# Nanobody substitutions at the surface of a bS18 acetyltransferase

The target was the [ribosomal protein bS18]-alanine N-acetyltransferase of a Marinimicrobia bacterium: MIISAHLSQLDEIVSIENSSFEKPWTRNQIKGDIQANISSENWVYTLDGKVVGYIFGWISQNKFHLHNIAVHPDHLRKKIGKKLIKHIILIVADQKVNVILLEVSVNNFSARKCYQSLGFVQTGIRKDYYSKGDDAILYNLEIN

The starting binder was a nanobody (VHH): EVQLVESGGGLVQAGGSLRLSCVASGIDVSIDKMAWYRQPPGNERDWVATIFEGDIFYADSVKGRFTVSRDNAKNTLYLQMNSLEPEDTATYYCWDKSRRIWGQGTLVTVSS

Predicted starting complex, target first:
Amino acid sequence: MIISAHLSQLDEIVSIENSSFEKPWTRNQIKGDIQANISSENWVYTLDGKVVGYIFGWISQNKFHLHNIAVHPDHLRKKIGKKLIKHIILIVADQKVNVILLEVSVNNFSARKCYQSLGFVQTGIRKDYYSKGDDAILYNLEIN
Amino acid sequence: EVQLVESGGGLVQAGGSLRLSCVASGIDVSIDKMAWYRQPPGNERDWVATIFEGDIFYADSVKGRFTVSRDNAKNTLYLQMNSLEPEDTATYYCWDKSRRIWGQGTLVTVSS
Repeated sequence: MIISAHLSQLDEIVSIENSSFEKPWTRNQIKGDIQANISSENWVYTLDGKVVGYIFGWISQNKFHLHNIAVHPDHLRKKIGKKLIKHIILIVADQKVNVILLEVSVNNFSARKCYQSLGFVQTGIRKDYYSKGDDAILYNLEIN
Repeated sequence: EVQLVESGGGLVQAGGSLRLSCVASGIDVSIDKMAWYRQPPGNERDWVATIFEGDIFYADSVKGRFTVSRDNAKNTLYLQMNSLEPEDTATYYCWDKSRRIWGQGTLVTVSS
């Protein structure tokens, strides 16, 4: 079940964040994004009442920018990430959003395959964006 | 490798002003998705302001007193702090949202 992120889920989101990233967002950064309700669309995926994934992004200038997406390591083979992105596509279609934008590591082959399967198109590359040899691939999905 | 370096901190009396700088260095650096945070002594880092694709957002506690600006040619993000209060005493950090990296911080002390 996909529902809006709220502060009661903060501990669960922080736990997934710490296990998913080398440089995780802090608790206060996640809290701040949940509370920034005018500019943000933040959603969680729940199974049996537990948070198993989330997607965070901001709307600016008719664009949705995907900032953070993670799935609990024990639930990776359930297409939760794909379902979260499909949910965002539906949500932003009802707003003035005409494009979804993201950056992803060139080395994150699983995420790139997922984005491509959803119709995201590569629009650029930023060399050594994350670190030496770790380029960022820029992807867009047009919303009509 | 991208690095963030803050500067401009120091001691200032209540009611005073300071301007902090955050210089981003590295290959293909951008400052379009950056934030300022502050860590008061003995506390966690608190959000101060975010610049995102030309839009700027402020925490309620600093709105009207602090202003974010940038110089894209110098890859420098600024935080102009006016009407400083003792409660603004903290180490101030800039943060790159996309790369998830922090600067080393610059200490601001506001005396009464």

The site ran from a helical region of the target (Glu17, Asn28, Gln29), across a face of strands (Trp58, His65, His67, Glu103), to a loop containing Tyr129. All structures and binding effects described here were computed, and none should be taken as an experimental result.

Residues are numbered sequentially along each chain, without an antibody numbering scheme. Each variant was built on and compared with the parent sequence, the best design up to that point. Substituted residues always belong to the binder.

## CDR3 and CDR2 around target His67

Histidine in place of Lys97, in CDR3, was predicted to impair binding. The lysine had rested against target Trp25 and His67 and formed a salt bridge with target Asp33. The variant could not be placed reliably on the target, so its contacts were unknown. A shorter, mostly neutral histidine may have been a poor substitute for the long, charged side chain.

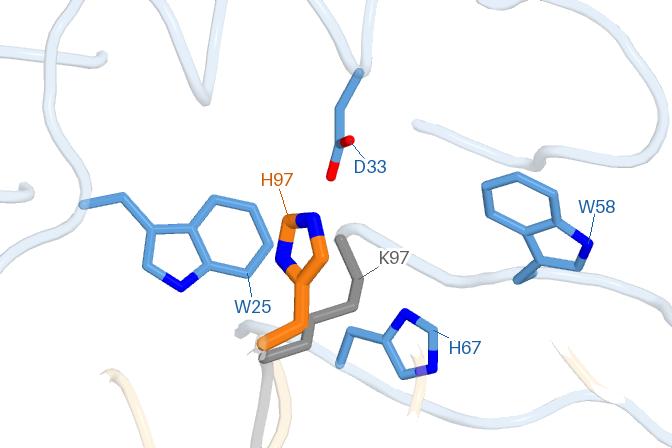
Histidine in place of Lys97, with the old side chain in gray, the new one in orange, and target Trp25, Asp33, Trp58 and His67 in blue. Throughout, dashed lines are the polar contacts of just the one model drawn; a bond that most other predictions lack is treated as absent in the text.

With leucine in place of Phe52 in CDR2 and tyrosine in place of Lys97, predicted affinity was higher, and this variant became the parent sequence. Leu52 kept the phenylalanine's contacts with target Trp58, Ser60 and His67, lost His65, and added a backbone hydrogen bond to Ser60. Tyr97 retained only His67. Elsewhere, binder Trp47 met target Trp58, and binder Glu53 paired with target Lys63. This comparison could not separate the two substitutions.

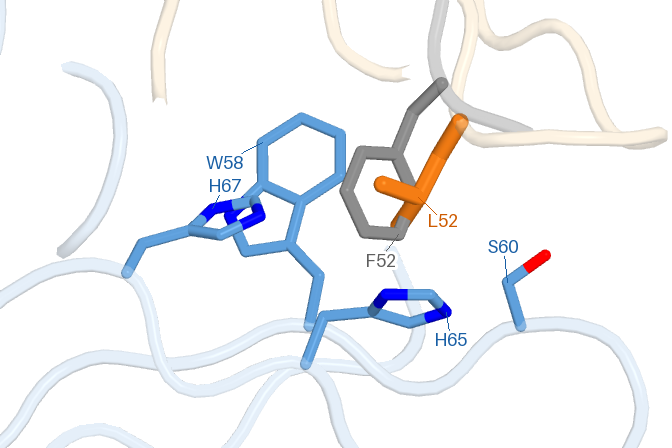
Leucine in place of Phe52, beside target Trp58, Ser60, His65 and His67.

Restoring lysine in place of Tyr97 was expected to enhance affinity, and the change was carried forward. Both side chains lay against target His67, so the contacts did not explain the gain. The new parent sequence differed from the start only by Leu52, which identified the leucine as favorable. Its smaller side chain may have let CDR2 settle better against the strands.

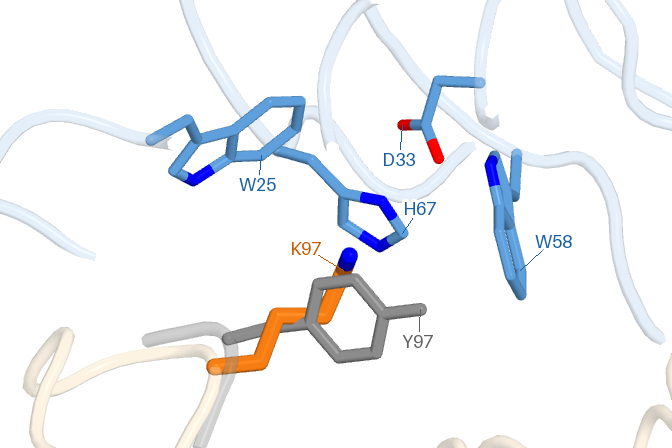
Lysine in place of Tyr97, near target Trp25, Asp33, Trp58 and His67.

## The binder loops around target Glu103 and Arg126 to Tyr130

Tyrosine in place of Ile27 in CDR1, together with glutamate in place of Gly54 in CDR2, was predicted to improve binding. Both entered the parent sequence. The isoleucine had only grazed target Asp128, whereas the larger tyrosine lay against it. Position 54 had no persistent contact before or after, and binder Glu53 lost touch with target His65. The tyrosine offered the more visible explanation, but its effect was not isolated.

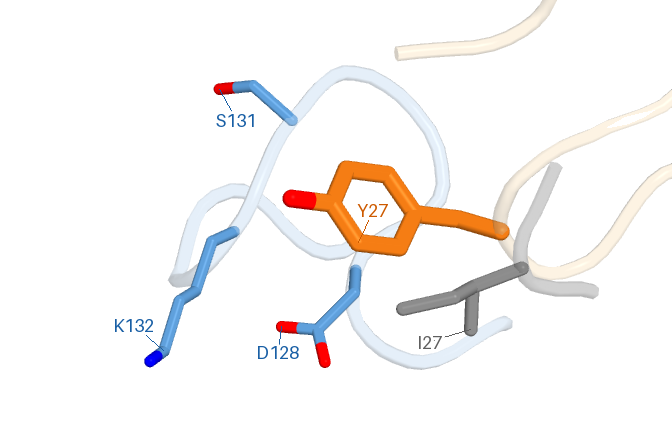
Tyrosine in place of Ile27, near target Asp128, Ser131 and Lys132.

Predicted affinity was much lower with glycine in place of Glu53 and asparagine in place of Ser98. Neither residue at position 53 held a steady contact. In CDR3, Asn98 reproduced the serine's hydrogen bonds to target Glu103 and Tyr129, while framework Tyr37 lost its hydrogen bond to target Gln29. These changes hardly accounted for so large a drop, although glycine may have loosened CDR2.

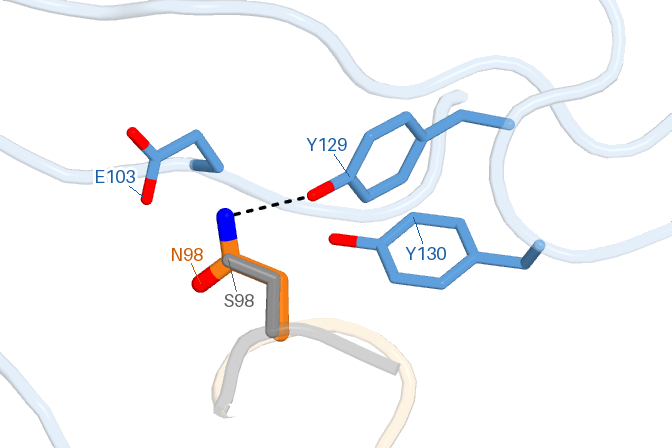
Asparagine in place of Ser98, near target Glu103, Tyr129 and Tyr130.

A variant with glutamate in place of Ser30 in CDR1, and again asparagine in place of Ser98, was inferior by the score. Glu30 replaced the serine's hydrogen bond to target Arg126 with a salt bridge, but binder Asp32 lost its own bridge to that arginine. The charge pairing had therefore only moved. Asn98 again kept the serine's contacts, and its share of the loss remained uncertain.

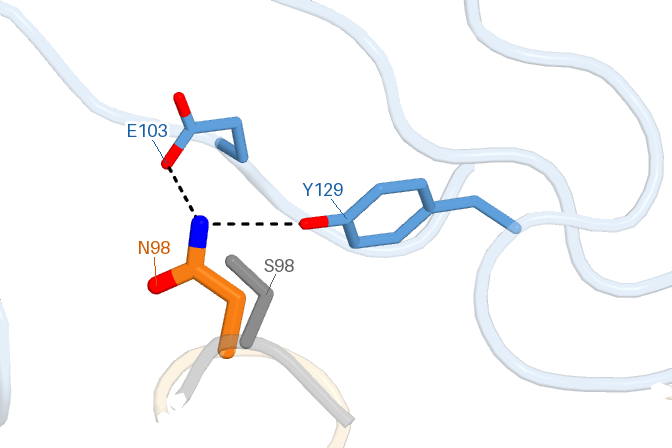
Asparagine in place of Ser98, with target Glu103 and Tyr129.

Arginine in place of Lys97 and tyrosine in place of Arg99 were together expected to reduce affinity sharply. Arg97 gained a salt bridge to target Asp33 and a hydrogen bond to His67. Tyr99 stayed against target Tyr129 but lacked the arginine's hydrogen bond to its backbone. In CDR1, Tyr27 left target Asp128, and Ser30 and Asp32 both released Arg126. The local gains apparently did not offset these losses.

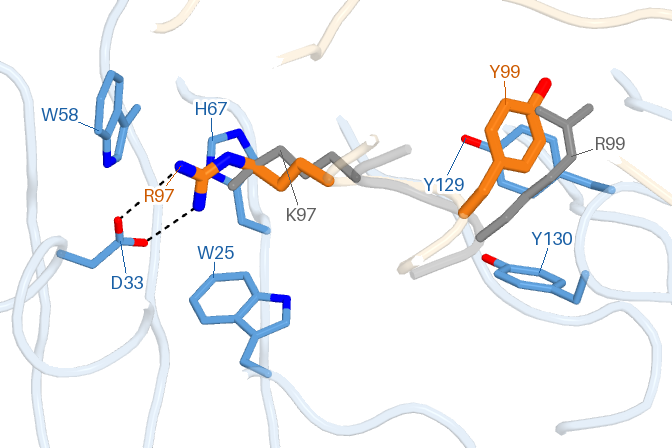
Arginine in place of Lys97 and tyrosine in place of Arg99, with target Trp25, Asp33, Trp58, His67, Tyr129 and Tyr130.

Glutamine in place of Ser30, combined with valine in place of Asp96 in CDR3, lowered predicted affinity. Gln30 leaned on target Arg126 and Tyr129 without the serine's hydrogen bond, and position 96 had no lasting contact in either form. CDR2 gained contacts, but binder Tyr27 left target Asp128, and framework hydrogen bonds from Tyr37 and Arg45 to target Gln29 and Asn28 disappeared. The binder may have shifted as a whole.

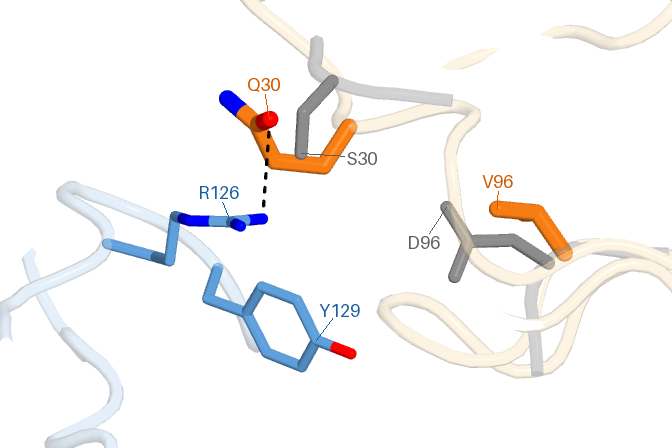
Glutamine in place of Ser30 and valine in place of Asp96, with target Arg126 and Tyr129.

Phenylalanine in place of Tyr27 and serine in place of Asp32 were predicted to impair binding severely. The old residues had engaged target Asp128 and Arg126, respectively, whereas the new ones only brushed Tyr129. Binder Ser30 also lost its hydrogen bond to Arg126, although Ile31 moved against that residue. Removing both a hydroxyl and a negative charge probably left CDR1 poorly matched to this charged patch.

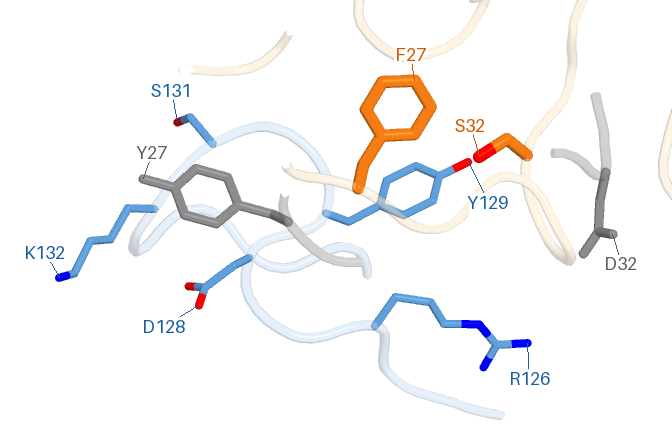
Phenylalanine in place of Tyr27 and serine in place of Asp32, near target Arg126, Asp128 and Tyr129.

With glycine in place of Ser98 and histidine in place of Arg99, the design was far inferior by the score. His99 preserved the arginine's contacts with target Tyr129, including the bond to its backbone. Gly98, having no hydroxyl, lost the hydrogen bonds to target Glu103 and Tyr129. That loss was the likelier cause, though neither substitution was tested alone.

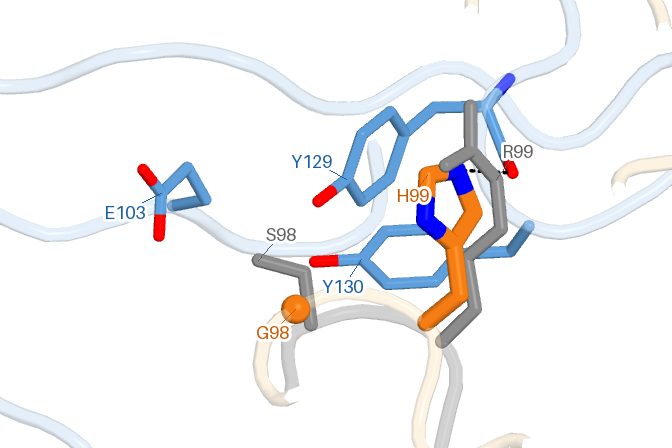
Glycine in place of Ser98 and histidine in place of Arg99, near target Glu103, Tyr129 and Tyr130.

Arginine in place of Lys33 in CDR1, with glutamine in place of Arg99, was expected to reduce affinity. Arg33 kept the salt bridge to target Glu103 and also reached the backbone of Leu66. Gln99 maintained the contacts with target Tyr129 and added Tyr130. However, binder Ser98 lost its hydrogen bond to Tyr129, which suggested that the additions had disturbed a neighboring interaction.

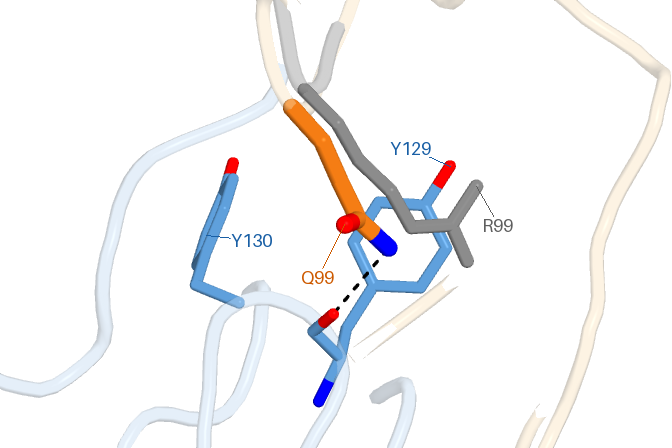
Glutamine in place of Arg99, beside target Tyr129 and Tyr130.

## The pocket around target Glu17

Predicted affinity fell steeply with glutamate in place of Asp28 in CDR1 and tyrosine in place of Arg100 in CDR3. No reliable binding geometry emerged. Asp28 had been peripheral, but Arg100 had formed a salt bridge with target Glu17, lain along Phe21 and Lys23, and hydrogen-bonded to Asn68 and the Lys23 backbone. A neutral tyrosine was unlikely to reproduce that network.

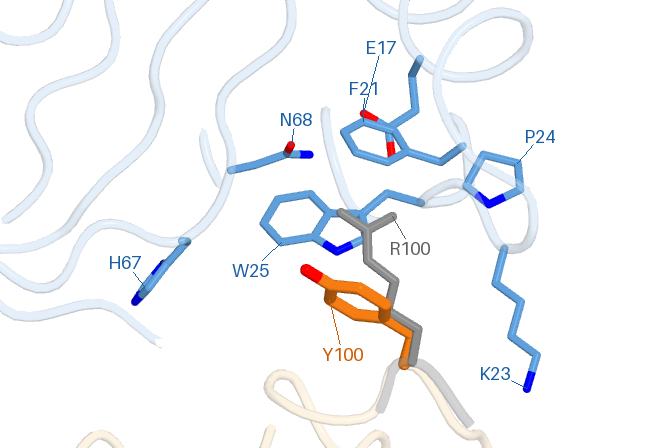
Tyrosine in place of Arg100, with target Glu17, Phe21, Lys23, Trp25 and Asn68 among the surrounding residues.

Glutamate in place of Tyr27 and leucine in place of Arg100 gave a much lower predicted affinity, again without a dependable pose. Leucine could offer neither charge nor side-chain hydrogen bonds, and Glu27 may have been repelled by target Asp128. Taken with the preceding variant, this pointed to Arg100 as an anchor, although each had a second substitution.

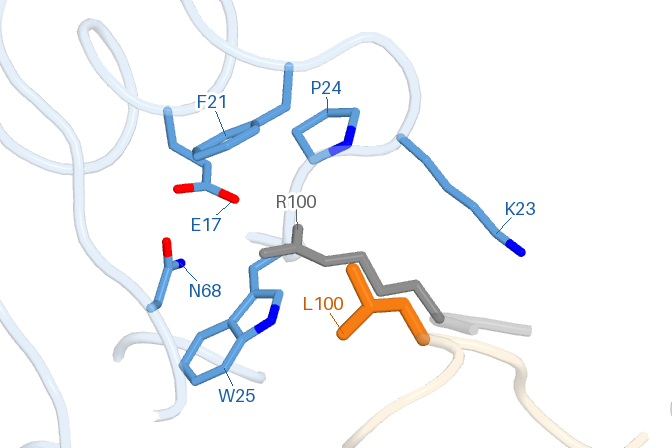
Leucine in place of Arg100, with target Glu17, Phe21, Lys23, Trp25 and Asn68 among the surrounding residues.

## The strand face and its surroundings

Leucine in place of Lys33 and tyrosine in place of Leu52 were predicted to impair binding greatly. Leu33 touched target His67 but gave up the salt bridge to Glu103. Tyr52 hydrogen-bonded to target His65 and reached Ser60 while losing His67. The CDR1 contacts from Tyr27 to target Asp128 and from Asp32 to Arg126 also vanished. Both the missing charge and the return of an aromatic ring at position 52 could have contributed.

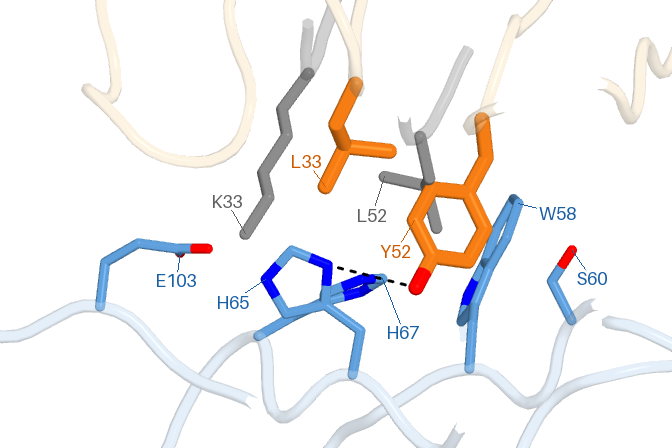
Leucine in place of Lys33 and tyrosine in place of Leu52, with target Trp58, Ser60, His65, His67 and Glu103.

A variant carrying asparagine in place of Asp28 and tyrosine in place of Ser98 was inferior by the score. Asn28 turned a glancing contact into a hydrogen bond to the backbone of target Lys127. Tyr98 reached target His67 and the Leu66 backbone and still touched Glu103, but it lost the serine's hydrogen bonds to Glu103 and Tyr129. The ring was perhaps too large to occupy the serine's position.

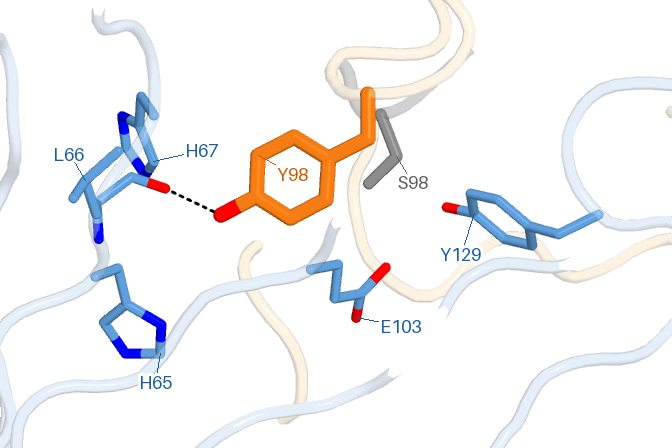
Tyrosine in place of Ser98, near target His65, Leu66, His67, Glu103 and Tyr129.

Phenylalanine in place of Tyr58, in CDR2, left predicted affinity essentially unchanged, and the parent sequence was retained. Neither side chain made sustained contact with the target, consistent with the hydroxyl having little role at the interface.

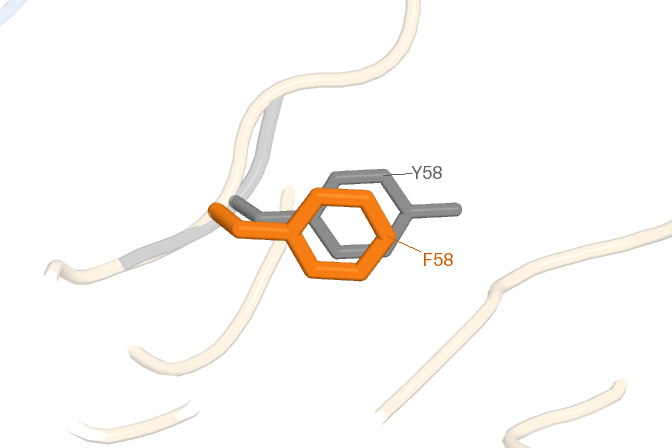
Phenylalanine in place of binder Tyr58, with no target residue close enough to be drawn.

## The resulting design

The best design carried Tyr27, Leu52 and Glu54, with the original Lys97 restored. It was far superior to the start by the score, and its interface was modelled with confidence.

Its sequence was: EVQLVESGGGLVQAGGSLRLSCVASGYDVSIDKMAWYRQPPGNERDWVATILEEDIFYADSVKGRFTVSRDNAKNTLYLQMNSLEPEDTATYYCWDKSRRIWGQGTLVTVSS

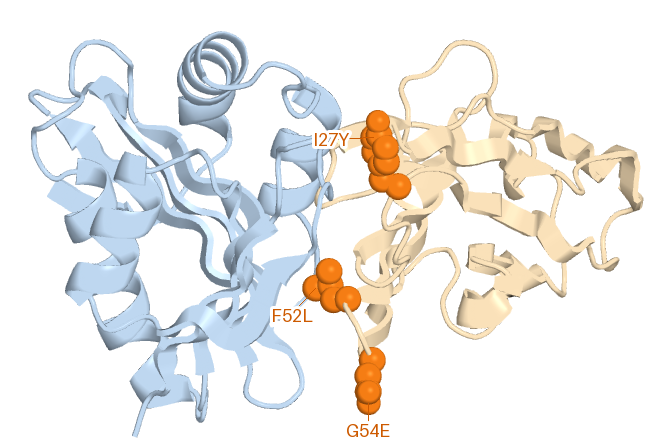
The final complex, with the target in pale blue, the binder in pale orange, and side chains that differ from the start as orange spheres.

## What the predictions favored at this site

Single-residue comparisons supported leucine over phenylalanine at binder position 52, against target Trp58 and His67, and lysine over histidine or tyrosine at position 97. The remaining preferences were inferred from paired substitutions and contacts.

The predictions favored positive charges facing the target's acids, with Arg100 at Glu17 and Lys33 at Glu103. They favored a small hydroxyl side chain at position 98, between target Glu103 and Tyr129, and Arg99 bonded to the Tyr129 backbone. In CDR1, Ser30 and the acidic Asp32 suited target Arg126, and Tyr27 suited Asp128. Binder Trp47, Phe57, Trp95 and Trp102 supplied aromatic surface against target Trp58, Trp25 and Gln29, although they were never varied.

The changes to avoid were removing the charges at positions 32, 33 and 100, replacing Ser98, and lengthening Ser30. New contacts generally did not raise predicted affinity when they came at the expense of those with target Arg126, Asp128 or Tyr129.